# A nanobody against a Brevibacillus lipoyl-binding domain

A glutamate on an exposed strand was the landmark of this site, offering a binder its negative charge, the flank of its side chain and its backbone. The target was a lipoyl-binding domain-containing protein from Brevibacillus, and the binder was a nanobody.

Target sequence: MPIAVKVPKLGSSVKSGVLVRWLKEVGSFVAEGEAIAEIETEKITLDVEAPATGMIMIHYVSEEEIFSLDAVIALIEAV

Starting nanobody: QVQLVESGGGLVQAGGSLRLSCAASGRTDLIAVTGWFRQAPGKERESVAAIRRFGDRTHYADSVKGRFTISRDNSKNTVYLQMNSLKPEDTAVYYCAAAHRFSGTGPEAYDYWGQGTQVTVSS

Predicted starting complex, target first:
């Protein structure tokens, strides 16, 4: 079952972030709650956690790329 | 989609200081990194400094380390280059550039460019 990975909502004034690095590569098996990406925003730096246990299928955002915080950034095939 | 306008260039004596500004307008939400480049007559355009849109990460060319400081004010969509202890070899046209993604330090890594501002350092 494919599950979209999104940055948690950070309030209405924070709209963009930069993906600093992927902590898990495409093809990695991850547990729910495991950190998979590091994001910087105007206000804070945070880790994005896997929303489900499964395999990371795709990264939609490249490292060092600016992106909208509304975007899906990865896809996980959940077990 | 992004316009960049440099200002603050001019003529200064060796040992002097200048502060350059790069004001961004348009789709400034597309900027992940802003850099300064320079080009002297008969030379290739070279990287001077760069700063990420968020966080503390910066880069400087070896020739300017300790003399130049890059900074930003995101509320004004403006990036600055403070140039201290200027030397005649710093004479060049200075360009502001921006990119969607930091992918390297060379000019090929940048998507948007300003028109340039002249800096002349006399001895």
């Amino acid at each position: 079952m494919p599950i979209a990975v999104k940055v948690p909502k950070l309030g209405s004034s924070v709209k963009s972030g930069v993906l600093v690095r992927w902590l898990k590569e495409v093809g990695s098996f991850v547990a729910e709650g495991e950190a998979i990406a590091e994001i910087e925003t105007e206000k804070i730096t945070l880790d994005v956690e896997a929303p489900a246990t499964g395999m990371i299928m795709i990264h939609y955002v490249s490292e060092e790329e600016i992106f909208s915080l509304d975007a899906v950034i990865a896809l996980i095939e959940a077990v | 989609q992004v316009q960049l306008v440099e200002s603050g260039g001019g003529l200064v004596q060796a040992g002097g200081s200048l502060r350059l500004s790069c004001a961004a307008s348009g789709r400034t939400d597309l900027i992940a990194v802003t850099g300064w480049f320079r080009q002297a007559p008969g030379k290739e355009r070279e990287s001077v400094a760069a700063i990420r849109r968020f966080g503390d990460r910066t880069h400087y060319a070896d020739s300017v380390k300790g003399r130049f400081t890059i900074s930003r004010d995101n509320s004004k969509n403006t990036v600055y280059l403070q140039m201290n202890s200027l030397k005649p070899e710093d004479t060049a046209v200075y360009y502001c550039a921006a990119a969607h993604r930091f992918s390297g330090t060379g000019p090929e890594a940048y998507d948007y460019w300003g028109q340039g501002t002249q800096v002349t350092v006399s001895s």

That glutamate was the target's E64, in a stretch running from S62 to I66. The site also took in S16 to V18, V20, and E40 to E42. Numbering is sequential along each chain and follows no antibody scheme.

All structures and outcomes were computed rather than measured, with each effect judged from a predicted interface. Each trial made one mutation in the running best, initially the starting nanobody, and was compared with it.

## The loops around E64 and I66

Trial 1 changed F to I at position 102, in the binder's CDR3. F102 had rested against the target's E64 and shared a backbone-to-backbone hydrogen bond with it. Predicted binding was much weaker, and the variant could not be placed reliably. Isoleucine can make the same backbone bond, so the missing aromatic face was a likely cause.

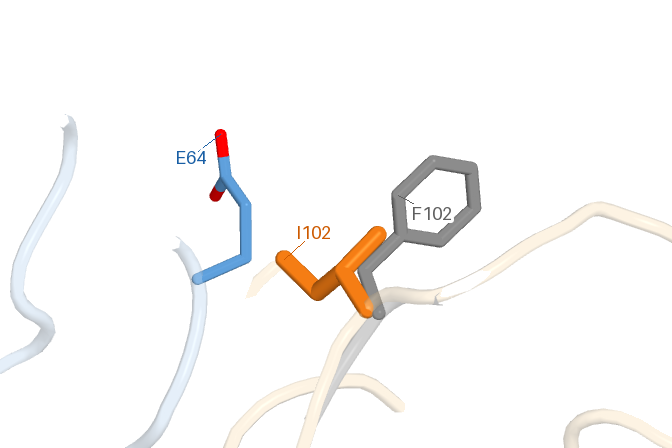
F to I at position 102 near E64, with the old side chain gray, the new one orange and target residues blue. Throughout, dashed lines are the polar contacts of just the one model drawn; the text follows the consensus of the predictions, so the two can differ.

Trial 2 changed I to L at position 31, in CDR1, where the isoleucine had only grazed the target's I66. The variant was predicted to bind far worse and had no dependable placement. So faint a contact did not explain the loss, though isoleucine's shape may have supported the loop.

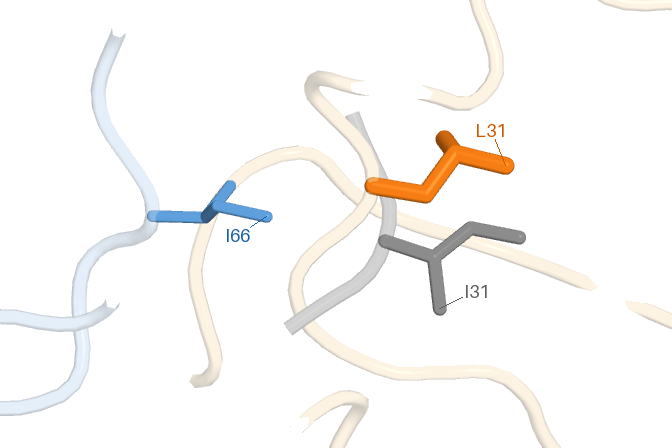
I to L at position 31, with the target's I66.

In trial 3, R became K at position 53, a CDR2 residue that had brushed the target's I66. The mutation was predicted to be tolerated, with essentially no change, and was not kept. Lysine retained both the charge and the faint contact.

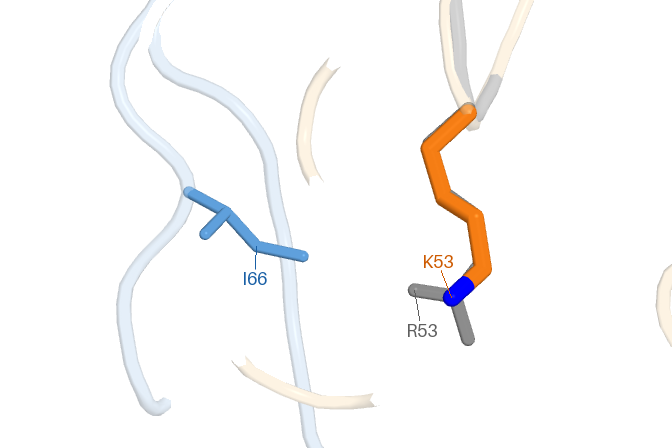
R to K at position 53, beside the target's I66.

Trial 4 changed H to F at position 100, whose backbone had been hydrogen-bonded to that of the target's I66. This was predicted to be very damaging, and no trustworthy complex emerged. A larger, nonpolar ring may have disturbed the loop shape needed for backbone pairing.

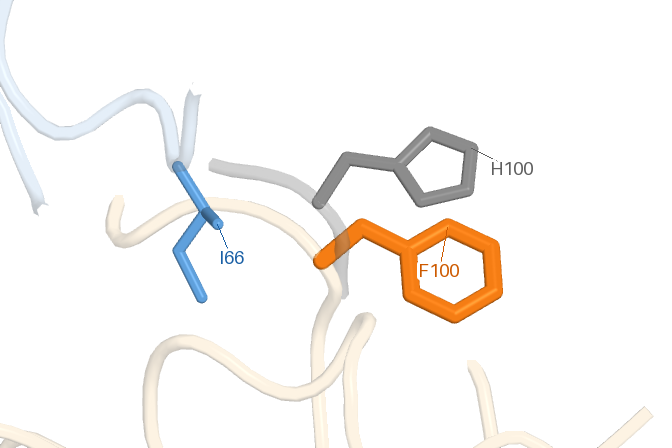
H to F at position 100, with the target's I66.

Trial 5 changed R to K at position 101. The arginine had lain across the target's S62, E64 and E65 and hydrogen-bonded to the backbone of E63. Predicted binding was stronger, and this became the running best. Lysine lost the hydrogen bond but kept the other contacts, so its slimmer positive tip perhaps fitted this acidic stretch more easily.

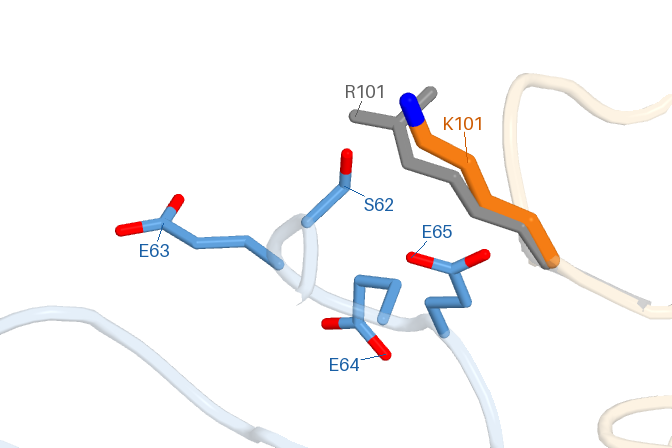
R to K at position 101, along the target's S62 to E65.

Trial 6 changed K to N at position 101, where lysine had spanned the target's S62, E64 and E65. The variant was predicted to bind much worse, and its position on the target was uncertain. Short, neutral asparagine probably lacked the reach and charge suited to these glutamates.

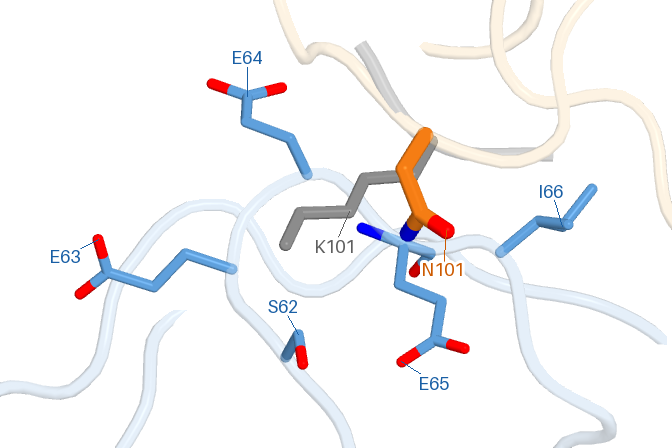
K to N at position 101, laid onto the earlier design's pose near the target's S62 to I66.

## CDR2 and the surface around V18 and E40

Trial 7 changed F to S at position 54. The phenylalanine had covered a patch formed by the target's S16, G17, V18, E40, T41 and E42. Predicted binding was far weaker, with no reliable binding arrangement. A small polar side chain presumably left most of that patch uncovered.

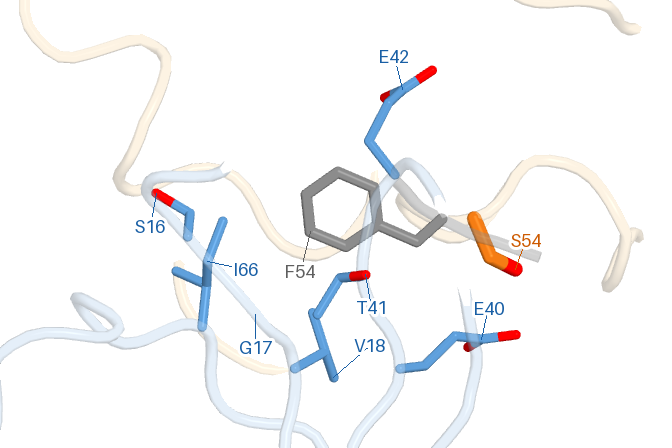
F to S at position 54, laid onto the earlier design's pose by the target's S16 to V18 and E40 to E42.

Trial 8 changed F to G at position 54, where the ring had covered that same patch. This was predicted to be severely damaging, and the binder found no convincing placement. Glycine offered no side chain for the patch and may also have loosened the loop.

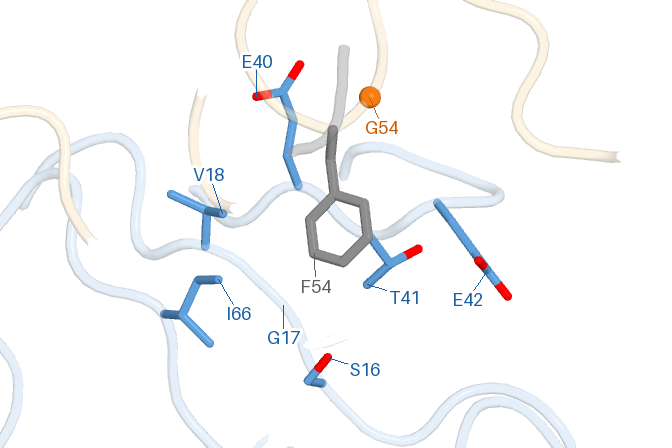
F to G at position 54, with the target's S16 to V18 and E40 to E42.

In trial 9, R became N at position 57, which had formed salt bridges with the target's E40 and E64. Predicted binding was about the same, and the running best stood. Asparagine made no lasting contact, but the backbone of the binder's G55 gained a hydrogen bond to E40. That may have compensated, or the bridges may have contributed little, as is common for ones exposed to water.

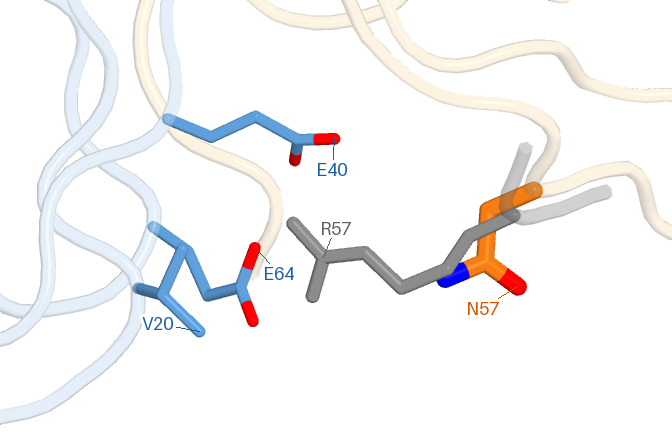
R to N at position 57, near the target's V20, E40 and E64.

## Side chains facing E64 and V18

Trial 10 changed F to W at position 102, where phenylalanine had leaned on the target's E64 and paired with its backbone. Predicted binding was much stronger, and W102 joined K101 in the running best. Tryptophan kept both interactions, and its broader ring probably covered E64 better. The binder's R52 now touched V18 and its R57 rested against E64, while R57 lost its bridge to E40 and K101 its contact with E64.

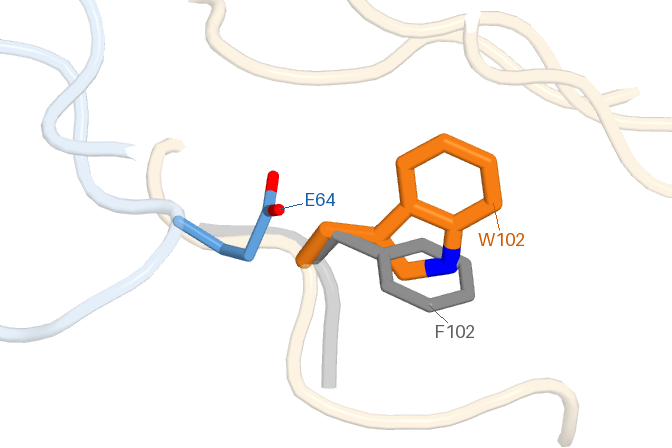
F to W at position 102, against the target's E64.

Trial 11 changed F to W at position 54, the residue lying over the target's S16 to V18 and E40 to E42. The variant was predicted to bind far worse. Tryptophan kept those contacts and reached I66, but the binder's framework residue N74 lost its hydrogen bond to E42. The bigger ring may have pushed the binder out of position.

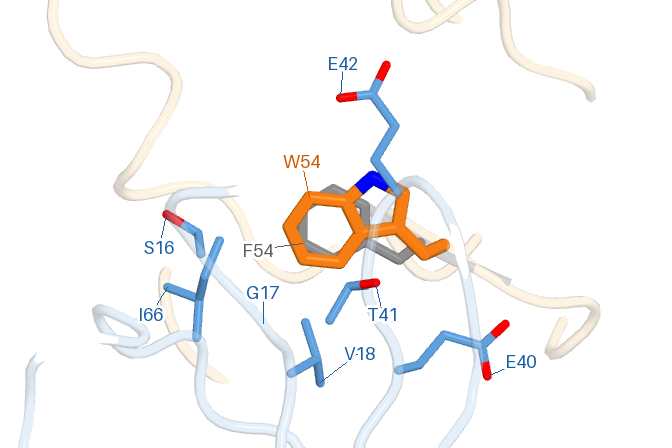
F to W at position 54, with the target's S16 to V18, E40 to E42 and I66.

Trial 12 changed A to L at position 32, a CDR1 residue that had sat against the target's I66. This was predicted to be highly damaging. Leucine also reached V18 and E64, and the binder's F54 met I66, but R57 no longer rested against E64. The added contacts probably reflected crowding in a space suited to alanine.

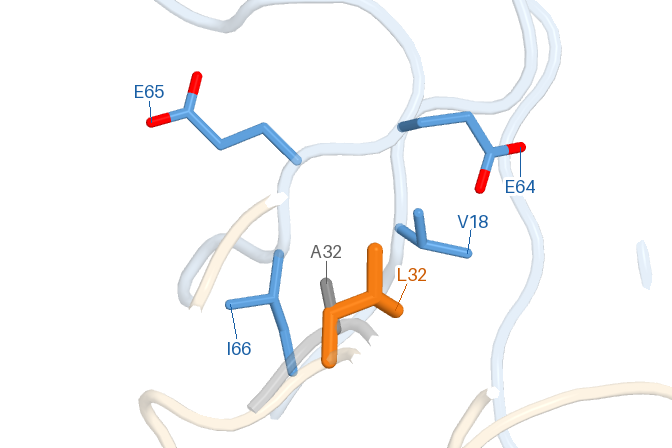
A to L at position 32, among the target's V18 and E64 to I66.

Trial 13 changed F to N at position 54, where the ring had bridged the target's V18 and E40 segments. Predicted binding was much weaker, and the complex could not be modelled with confidence. Together, the replacements suggested a patch that fitted phenylalanine closely, with smaller residues covering too little and tryptophan too bulky.

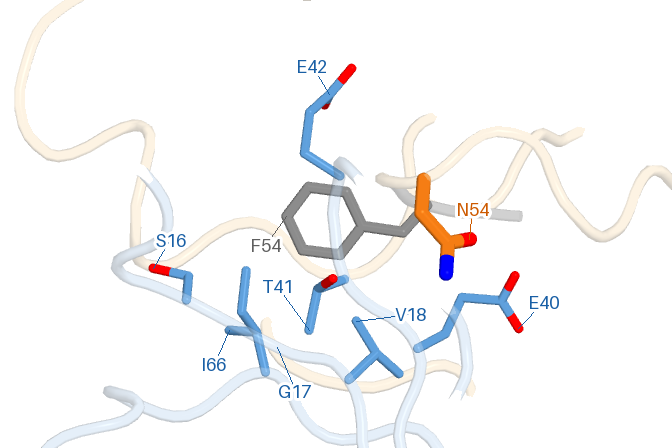
F to N at position 54, laid onto the earlier design's pose by the target's S16 to V18 and E40 to E42.

Trial 14 changed R to N at position 52. In the running best, this arginine had touched the target's V18 and formed salt bridges with E40 and E64. The variant was predicted to bind much worse and lacked a reliable placement. Asparagine was presumably unable to span the glutamates or offset their charge.

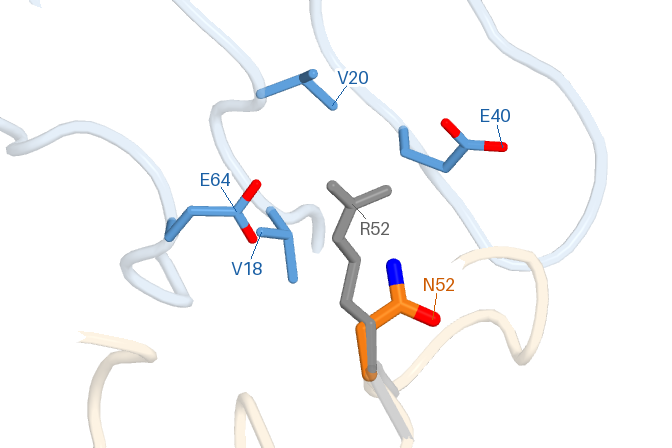
R to N at position 52, laid onto the earlier design's pose near the target's V18, V20, E40 and E64.

Trial 15 changed W to H at position 102, where tryptophan had covered the target's E64 and bonded to its backbone. Predicted binding was far weaker. Histidine kept the backbone bond but lost the side-chain packing. The binder's R57 regained its bridge to E40 but stopped resting against E64, and R52 left V18. The backbone bond evidently needed a large aromatic side chain with it.

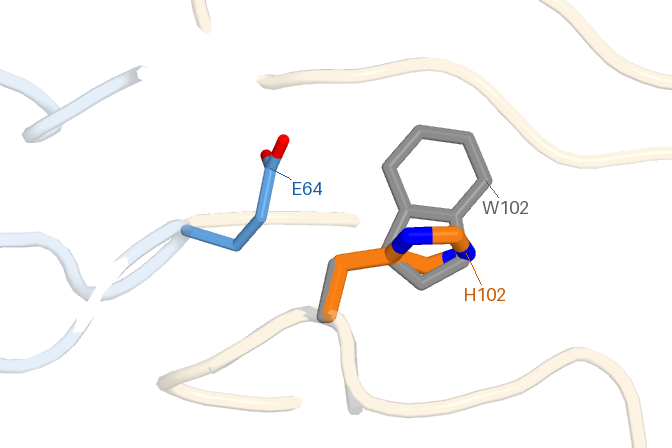
W to H at position 102, beside the target's E64.

## The rim around I66 and E65

Trial 16 changed R to Y at position 53, which had made only glancing contact with the target's I66. The variant was predicted to bind worse. Tyrosine still just skimmed I66, and the binder's H100 gained contact with E65. These contacts did not explain the decline.

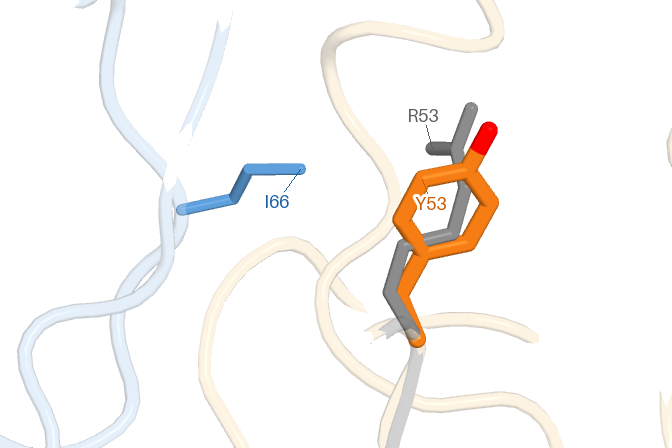
R to Y at position 53, near the target's I66.

Trial 17 changed R to V at position 53, again replacing the arginine that had brushed the target's I66. The mutation was predicted to be advantageous and entered the running best. Valine lightly touched both V18 and I66, and the binder's K101 recovered its contact with E64. A compact nonpolar residue may have suited these hydrophobic neighbours better than a long chain or bulky ring.

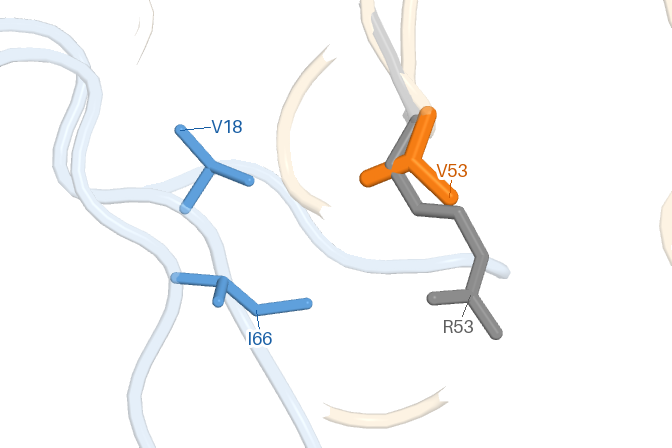
R to V at position 53, with the target's V18 and I66.

Trial 18 changed I to Y at position 31, which had been in marginal contact with the target's I66. Predicted binding was weaker. Tyrosine's contact was just as faint, so, as with leucine, the cause may have lain within the binder's own loop.

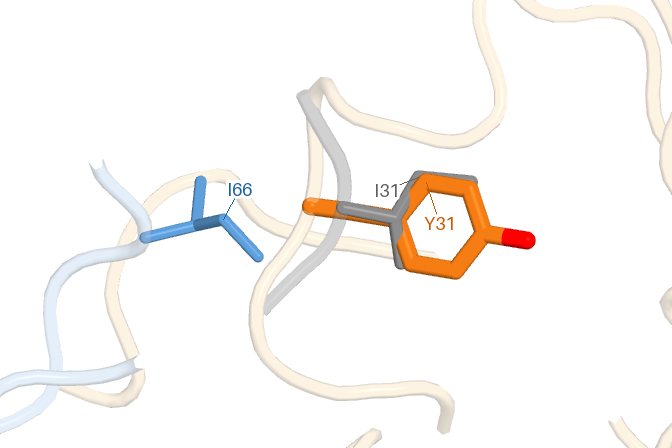
I to Y at position 31, beside the target's I66.

Trial 19 changed K to Y at position 101, where lysine had stretched over the target's S62, E64 and E65. This was predicted to be very damaging. Tyrosine touched only E65, while the binder's R57 lost its packing against E64 and N74 its bond to E42. As with asparagine, the lack of a long, flexible, positive chain was the likely reason.

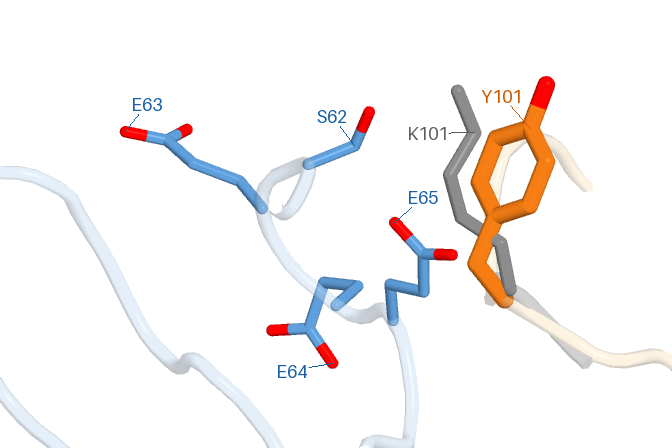
K to Y at position 101, along the target's S62 to E65.

## The whole interface

The best design overall came from trial 17 and carried R to V at position 53, R to K at position 101 and F to W at position 102. Its interface was modelled confidently, and it was predicted to bind far better than the starting nanobody.

Final nanobody: QVQLVESGGGLVQAGGSLRLSCAASGRTDLIAVTGWFRQAPGKERESVAAIRVFGDRTHYADSVKGRFTISRDNSKNTVYLQMNSLKPEDTAVYYCAAAHKWSGTGPEAYDYWGQGTQVTVSS

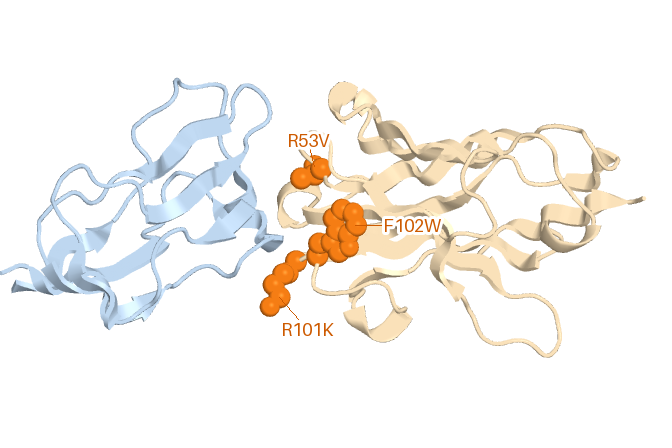
The final complex, with the target pale blue, the binder pale orange and side chains that differ from the start as orange spheres.

The predictions favored a binder whose backbone at positions 100 and 102 paired with the target's I66 and E64. They favored histidine over phenylalanine at 100, a long positive chain at 101, preferably lysine, and a large aromatic at 102, preferably tryptophan. In CDR2, they favored R52 bridging the target's E40 and E64, phenylalanine at 54 over the adjoining patch, and compact valine at 53. The charge at 57 appeared dispensable in the one background tested.

The predictions argued against shrinking binder positions 52, 54 or 102, removing the charge at 101, adding bulk at 32 or 54, placing tyrosine at 53, or replacing I31 despite its faint contact. They favored side chains sized to each spot over those that merely touched more of the target.